The target is a Ryr domain-containing protein from Bacteroidota, or possibly one domain of it. The site is a largely helical surface, joined by strand and loop residues, that mixes hydrophobic patches with polar side chains.

Target sequence: MLNPEETEAQFEQRWWELMNQMRERFGKKPDLNALLLLIGVQELGQGAGPFTKEQKQDLMHIATCRLFSLSGYYEQEFVDEDGWPHYKLIRPVPFSNLKEQERMLKWHMLEYFDAFLREEE

The binder is a 119-residue nanobody, numbered sequentially along its chain, and starts as: QWQLVESGGGLVQAGGSLRLSCTASGFTFRIYYMGWYRQTAGNEREWVAFITDDGDPYYADSVKGRFTISRDNAKNTVYLQMNSLKPEDTAVYYCAALRDGFFVLGDYWGQGTPVTVSS

Backbone model:
Amino acid sequence: MLNPEETEAQFEQRWWELMNQMRERFGKKPDLNALLLLIGVQELGQGAGPFTKEQKQDLMHIATCRLFSLSGYYEQEFVDEDGWPHYKLIRPVPFSNLKEQERMLKWHMLEYFDAFLREEE
Amino acid sequence: QWQLVESGGGLVQAGGSLRLSCTASGFTFRIYYMGWYRQTAGNEREWVAFITDDGDPYYADSVKGRFTISRDNAKNTVYLQMNSLKPEDTAVYYCAALRDGFFVLGDYWGQGTPVTVSS
């Protein structure tokens, strides 16, 4: 597990709290794809759109890379002429199944938003 | 319209080999990482291998040295060469198109191809 001292109950409480904050800000609880898109839009820094379907997939990819860069699995390689960041895989994420993938994604989202909120304080 | 079609599964004896293929259509294949997952009844799908858009392969520990993933961008096809098969490799094998190599979030999955390894 990403934090071996954290119980399942503690992890689920942190997730519930984040989802509650998102509901308060956006009027509904976002799914994981909506959170990835939100993070990608933030990381691109070019406003909320409009984006094509292909661009939304690229934003979610950027979000995934940014999240896992917090643990050193990706590194930003360059920013292109249009302002889009490009990442390189440094090492594979150590997971064995889809449930574990989802938990790792959620944990990195928790770390991402915790860091974001600390910067605002 | 987006489609992944697996083939090459079947029944094989332990120690044998199979080659799985997955042909893609309806999306820009060469920019995606391609991966293989497998699933036994009552369990979560587990990752087996992926190959980056640049052709760098990665493997789960349980298959390293026995399985080889490769891709042919001209044919929109990813392959999994499975050698030295063991009964524990019995599963339905799924092809996946992965934008980043470890998350299948709204991405493409195939229907699966069953592999049975008899002892």
């Amino acid at each position: 597990m990403l934090n071996p001292e954290e119980t399942e109950a503690q992890f689920e409480q942190r997730w519930w709290e984040l989802m509650n904050q998102m509901r308060e800000r956006f009027g509904k609880k976002p799914d994981l794809n909506a959170l990835l898109l939100l993070i990608g839009v933030q990381e691109l820094g070019q406003g909320a759109g409009p984006f094509t379907k292909e661009q939304k997939q690229d934003l979610m990819h950027i979000a995934t890379c940014r999240l896992f860069s917090l643990s050193g699995y990706y590194e930003q390689e360059f920013v292109d002429e249009d302002g889009w960041p490009h990442y390189k895989l440094i090492r594979p994420v150590p997971f064995s199944n889809l449930k574990e993938q989802e938990r790792m994604l959620k944990w990195h989202m928790l770390e991402y938003f915790d860091a974001f909120l600390r910067e605002e304080e | 319209q987006w489609q992944l079609v697996e083939s090459g599964g079947g029944l094989v004896q332990a120690g044998g080999s199979l080659r799985l293929s997955c042909t893609a259509s309806g999306f820009t294949f060469r920019i995606y990482y391609m991966g293989w997952y497998r699933q036994t009844a009552g369990n979560e799908r587990e990752w087996v291998a992926f190959i980056t858009d640049d052709g760098d392969p990665y493997y789960a520990d349980s298959v390293k040295g026995r399985f080889t993933i490769s891709r042919d961008n001209a044919k929109n096809t990813v392959y999994l060469q499975m050698n030295s098969l063991k009964p524990e490799d019995t599963a339905v094998y799924y092809c996946a198109a992965l934008r980043d190599g470890f998350f299948v979030l709204g991405d493409y999955w195939g229907q699966g191809t069953p592999v049975t390894v008899s002892s």

All structures and binding effects described here are computed predictions, plausible but unmeasured.

At the start, the binder's CDR3 lies against target Asp58, His61, Thr64, Phe68 and Tyr74. CDR2 covers target Leu89 and Pro92, while the framework meets the target's stretch from Phe95 to Lys99. Each trial mutates the best design so far, called the template.

Trial 1 changes Tyr58 to Arg in CDR2, where the tyrosine rests on target Leu89 and Pro92. For this variant, we'd expect weaker binding than the template's. No reliable pose emerges, but a flexible, charged side chain is presumably a poor substitute for a ring on this nonpolar patch.

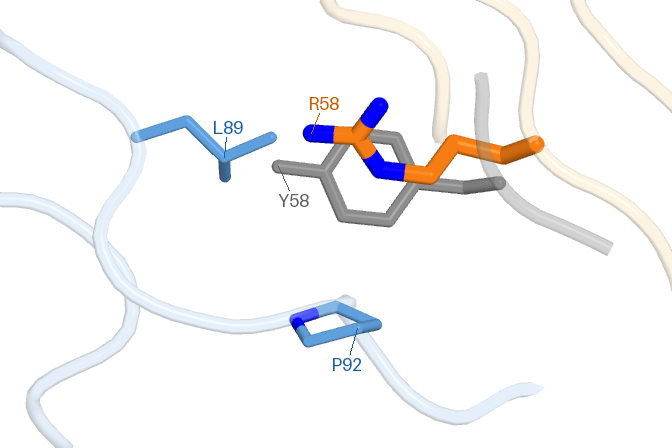
Tyr58 to Arg, with the old side chain in gray, the new one in orange, and target Leu89 and Pro92 in blue. Throughout, dashed lines are the polar contacts of just the one model drawn; the text counts only contacts that most of the models share.

Trial 2 changes Phe102 to Val in CDR3. The phenylalanine contacts target Thr64, Phe68, Tyr74, Val93 and Phe95, and its backbone hydrogen-bonds to target Gln101. The variant is predicted to bind more strongly, and it becomes the template. Valine gives up Tyr74 and the hydrogen bond but packs against all the others, Gln101 included. A compact hydrophobic group may fit this space more comfortably.

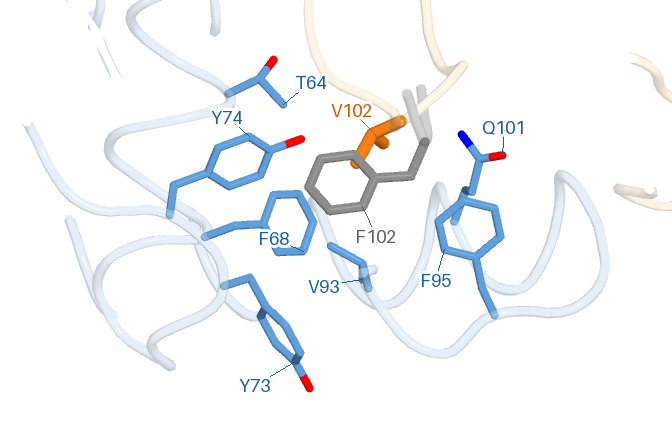
Phe102 to Val, among target Thr64, Phe68, Tyr74, Val93, Phe95 and Gln101.

Trial 3 combines Leu105 to Phe with Asp107 to Ile, both in CDR3. The leucine touches target Asn33 and Leu36, while the aspartate has no steady partner. With both mutations, the binder is predicted to underperform the template. The new ring reaches target Leu32, Asn33 and Leu105, and the isoleucine finds no lasting contact. Framework Arg45 and Trp47 lose their backbone hydrogen bonds to the target, suggesting that the pair shifts how the binder sits.

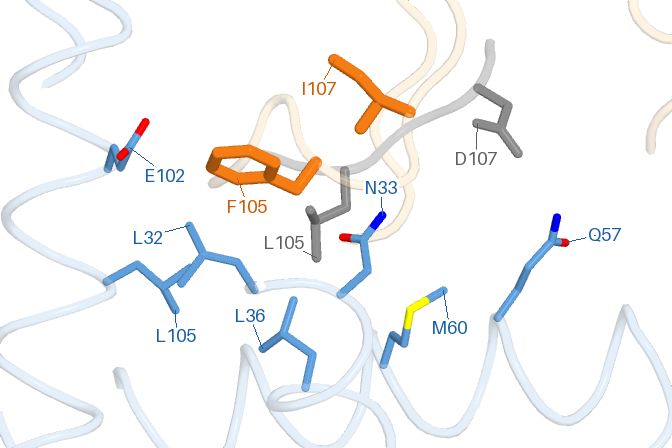
Leu105 to Phe and Asp107 to Ile, with target Leu32, Asn33, Leu36, Gln57 and Leu105.

Trial 4 changes Phe50 to Glu, replacing the other CDR2 ring on target Leu89 and Pro92. We'd expect binding to be far weaker than the template's. The variant cannot be placed with confidence. A likely cause is the cost of burying a carboxylate against side chains that offer it no hydrogen bonds.

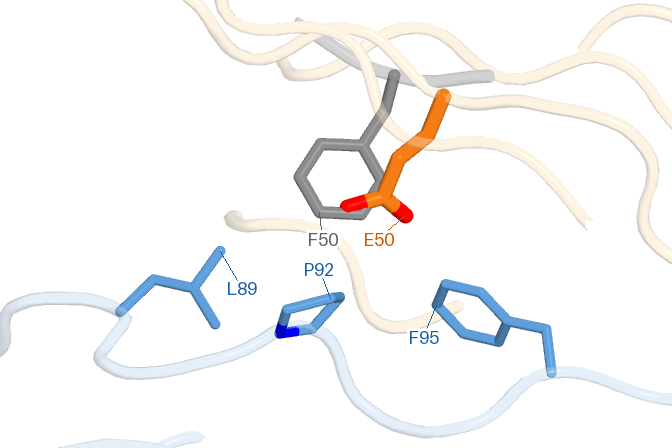
Phe50 to Glu, beside target Leu89, Pro92 and Phe95.

Trial 5 changes Tyr33 to Phe in CDR1, where the tyrosine only grazes target Leu89. This variant is expected to bind about as strongly as the template, which stays unchanged. The phenylalanine brushes target Tyr74 and Leu89, so the hydroxyl seems to matter little in this setting.

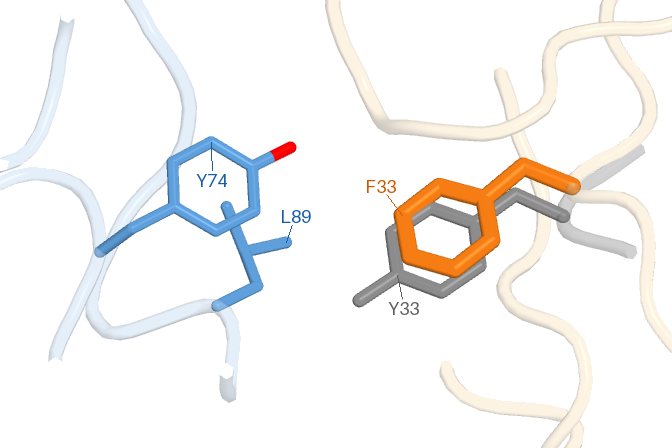
Tyr33 to Phe, near target Tyr74 and Leu89.

Trial 6 changes Phe50 to Trp, enlarging the ring that lies on target Leu89 and Pro92. Carrying tryptophan, the binder falls short of the template in predicted binding. Both contacts persist, so they do not explain the loss. The larger ring may simply fit less well.

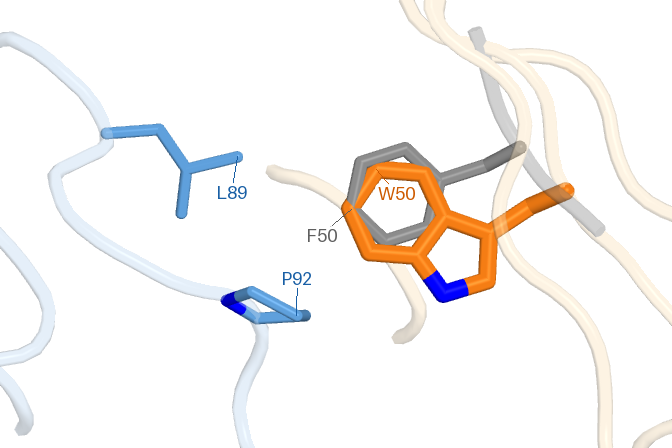
Phe50 to Trp, with target Leu89 and Pro92.

Trial 7 changes Tyr58 to Phe, removing the hydroxyl from the neighboring ring on target Leu89 and Pro92. Here we'd expect weaker binding than the template's. The ring keeps both partners, and the contacts offer no clear reason. The hydroxyl might help through solvation or by supporting the binder's own structure.

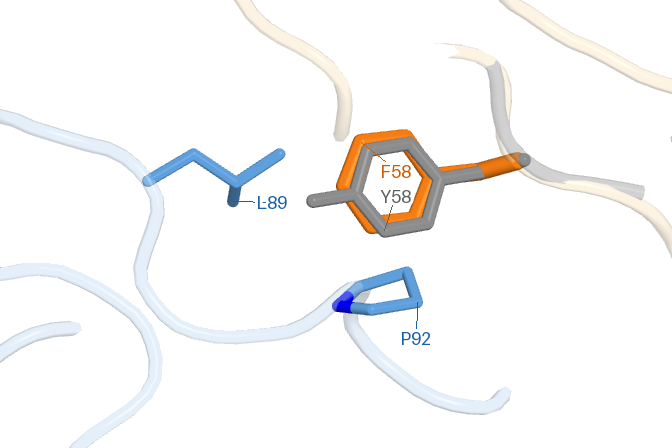
Tyr58 to Phe, with target Leu89 and Pro92.

Trial 8 changes Asp100 to Asn in CDR3. The aspartate hydrogen-bonds to target His61, touches Thr64, and bonds through its backbone to Tyr74. The variant is predicted to bind more strongly, and Asn100 joins Val102 in the template. Asparagine keeps both hydrogen bonds and nestles against target His61, Cys65 and Tyr74, while binder Asp107 gains a hydrogen bond to target Gln57. A neutral amide is plausibly easier to bury here than a carboxylate of the same shape.

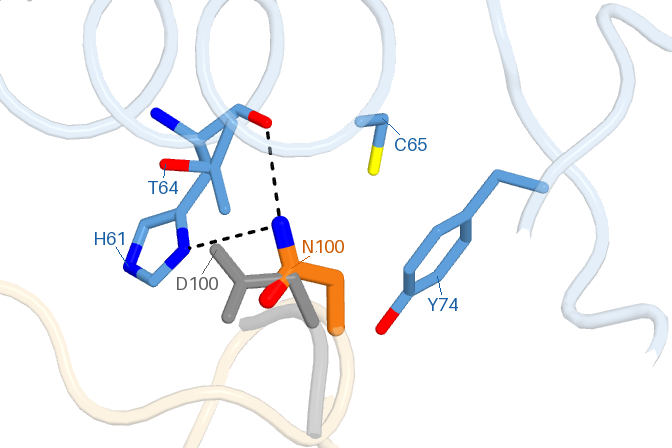
Asp100 to Asn, among target His61, Thr64, Cys65 and Tyr74.

Trial 9 pairs Val102 to Tyr with Val104 to Asn in CDR3. The first valine contacts target Thr64, Phe68 and Gln101, and the second Met60 and His61. This binder is predicted to underperform the template. Tyrosine keeps the same partners, but asparagine only skims target Asn33, Gln101 and Glu102. Crowding at the first position or lost hydrophobic packing at the second could be responsible.

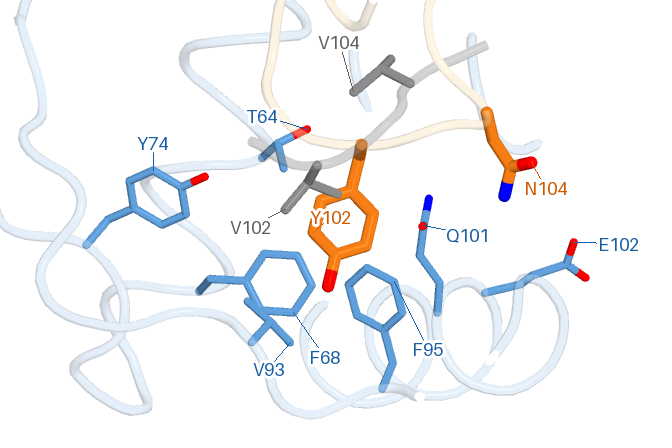
Val102 to Tyr and Val104 to Asn, with target Thr64, Phe68, Gln101 and Glu102.

Trial 10 changes Gly101 to Asp in CDR3, where glycine makes only glancing contact with target Tyr74 and Phe95. We'd expect binding on par with the template's, so the template is retained. The aspartate hydrogen-bonds to target Tyr74 and the backbone of Val93, and also packs against Val93. The cost of stripping water from its charge may offset these gains.

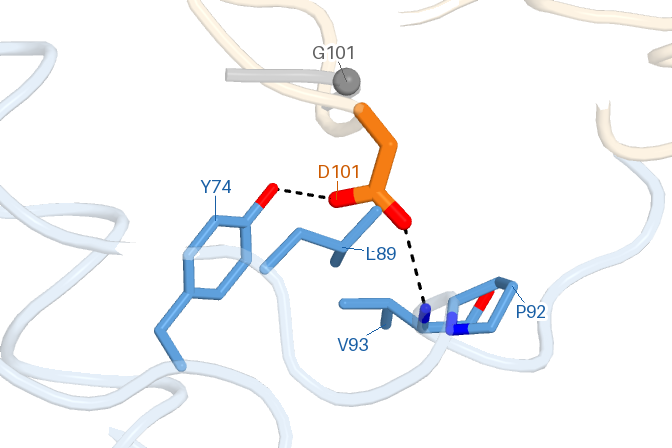
Gly101 to Asp, near target Tyr74, Leu89, Pro92 and Val93.

Trial 11 combines Asn100 to Asp with Val102 to Leu. The asparagine engages target His61, Cys65 and Tyr74, and the valine Thr64, Phe68 and Gln101. The variant is expected to bind far less strongly than the template, and its pose is uncertain. Restoring the charge presumably reverses the predicted gain of trial 8. The longer leucine may add crowding, though its share cannot be separated.

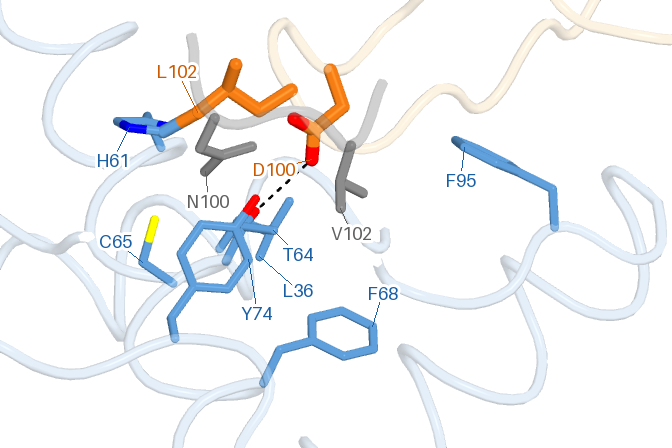
Asn100 to Asp and Val102 to Leu, with target His61, Thr64, Cys65, Phe68 and Tyr74.

Trial 12 changes Arg99 to Ser in CDR3. The arginine forms a salt bridge with target Asp58 and leans on His61. With serine, the binder trails the template by a wide margin in predicted binding. There is no dependable pose, but serine is short and uncharged, so loss of the salt bridge is the likely reason.

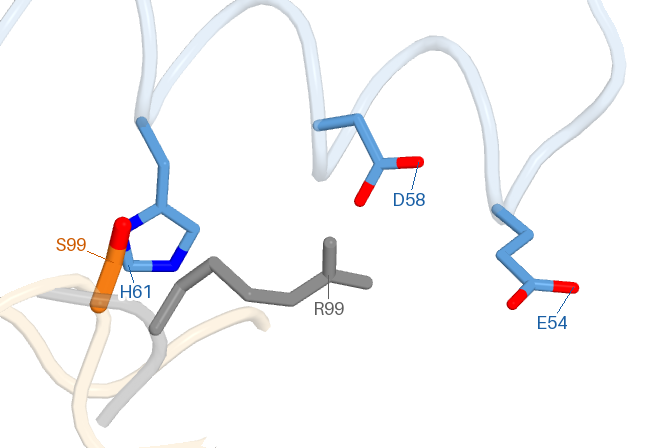
Arg99 to Ser, laid onto the template's pose, with target Glu54, Asp58 and His61.

Trial 13 changes Asn100 to Leu, at the residue that hydrogen-bonds to target His61 and Tyr74 and touches Cys65. We'd expect much weaker binding than the template's. No convincing bound arrangement is found. Leucine is similar in size, but its side chain cannot hydrogen-bond, which suggests that target His61 needs a polar partner here.

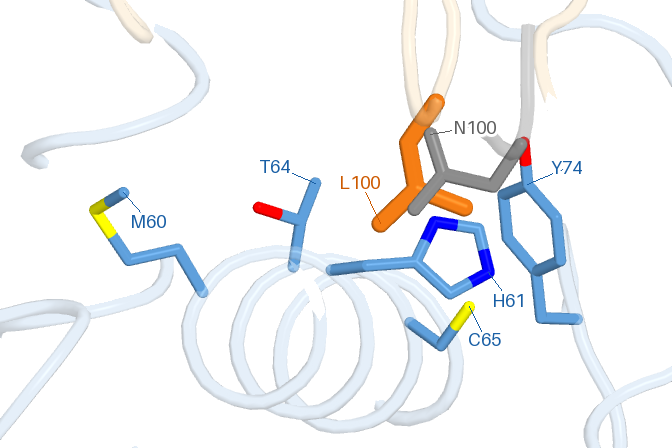
Asn100 to Leu, among target Met60, His61, Thr64, Cys65 and Tyr74.

Trial 14 makes Tyr33 to Ile in CDR1 and Phe103 to Tyr in CDR3. In this template the tyrosine rests on target Leu89, while the phenylalanine contacts target Leu98 and bonds through its backbone to Gln101. The variant is predicted to bind far less strongly, and its contacts cannot be assigned reliably. Either removing the CDR1 ring or adding a hydroxyl near a hydrophobic surface could account for this.

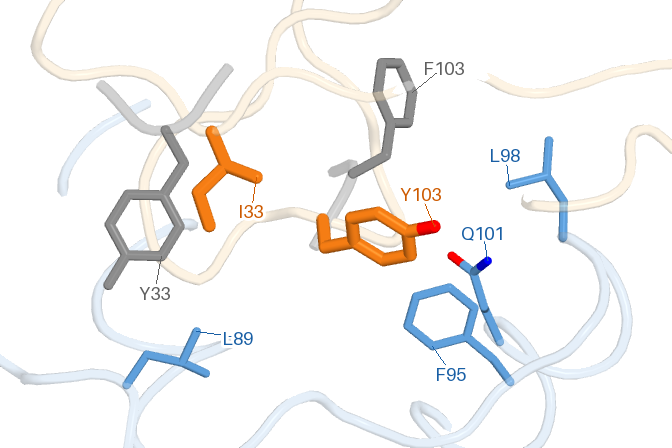
Tyr33 to Ile and Phe103 to Tyr, with target Leu89, Phe95, Leu98 and Gln101.

Trial 15 changes Asp107 to Glu, lengthening a CDR3 side chain that now hydrogen-bonds to target Gln57 and His61. This binder is predicted to fall far below the template. Glutamate loses both bonds and scarcely reaches Gln57, and binder Tyr33, Phe103 and Leu105 lose packing, although other contacts form. Since the charge is unchanged, the extra methylene probably misplaces the carboxylate.

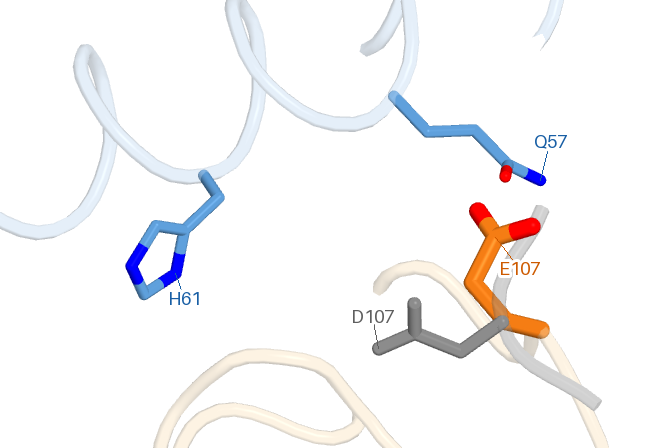
Asp107 to Glu, beside target Gln57 and His61.

Trial 16 combines Tyr33 to Phe with Gly101 to Asp. The tyrosine lies on target Leu89, and the glycine lightly touches target Tyr74 and Phe95. We'd expect stronger binding than the template's, and both mutations are carried forward. Phe33 keeps the Leu89 contact. Asp101 hydrogen-bonds to target Tyr74 and the Val93 backbone, while its own backbone bonds to target Tyr74 and Gln101. Binder Val104 also gains a backbone bond to Gln101, though Asp107 loses its bond to target Gln57. Each mutation alone looks neutral (Phe33 on an earlier template), so the two may cooperate in seating CDR3.

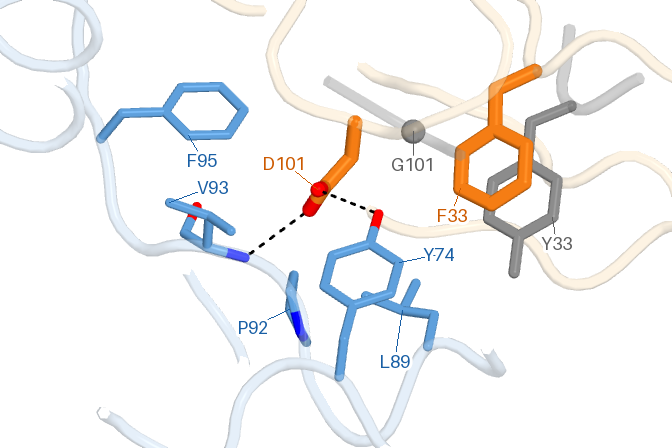
Tyr33 to Phe and Gly101 to Asp, with target Tyr74, Leu89, Pro92, Val93 and Phe95.

Trial 17 changes Asp101 to Ala, at the residue linking target Tyr74, Val93 and Gln101. The variant is expected to bind far less strongly than the template. Alanine keeps only the backbone bond to Tyr74, and framework Trp47 loses contact with target Phe95. In this background, the carboxylate appears to hold the loop in place.

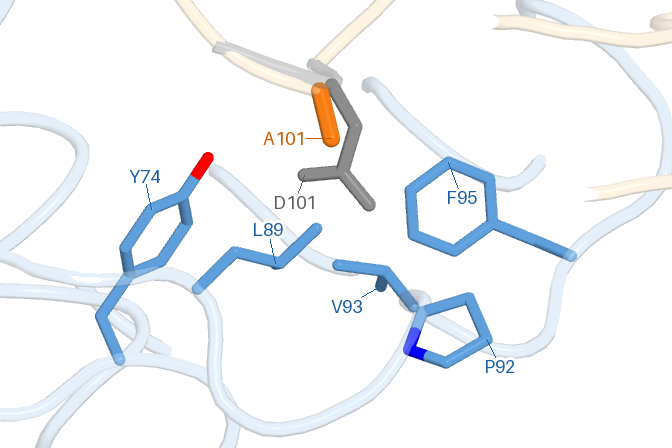
Asp101 to Ala, near target Tyr74, Val93 and Phe95.

The best design overall comes from trial 16 and carries Tyr33 to Phe, Asp100 to Asn, Gly101 to Asp and Phe102 to Val. It is predicted to bind far more strongly than the start, with moderate confidence in the modelled interface.

Final sequence: QWQLVESGGGLVQAGGSLRLSCTASGFTFRIYFMGWYRQTAGNEREWVAFITDDGDPYYADSVKGRFTISRDNAKNTVYLQMNSLKPEDTAVYYCAALRNDVFVLGDYWGQGTPVTVSS

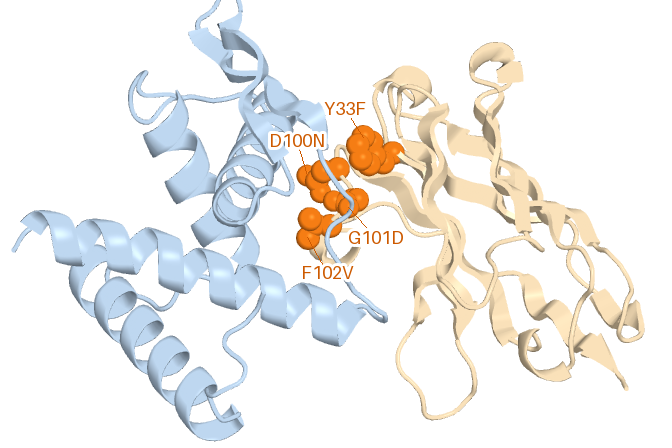
The final complex, with the target in pale blue, the binder in pale orange, and side chains that differ from the start as orange spheres.

The predictions favor a CDR3 closely matched to this target in both size and polarity. Binder Arg99 supplies a long, positive partner for target Asp58, and Asn100 a neutral hydrogen-bonding partner for target His61. Asp101, when paired with Phe33, seems to help by engaging target Tyr74 and the Val93 backbone. A compact hydrophobic Val102 suits target Thr64 and Phe68. At binder position 107, aspartate is preferred to glutamate, although it has no steady contact in the final model.

Around that loop, the predictions favor aromatic rings: binder Phe33 on target Leu89, and Phe50 and Tyr58 across target Leu89 and Pro92. Binder Phe103, Val104 and Leu105 seem worth keeping, though each is tested only in a double mutation. The framework contacts around target Leu98 are present in both the starting and final designs but are not tested directly. The changes to avoid are charge on the CDR2 rings' positions, extra bulk at binder positions 50 and 102, loss of the Tyr58 hydroxyl, and side chains at 99 to 101 that cannot make the salt bridge or hydrogen bonds.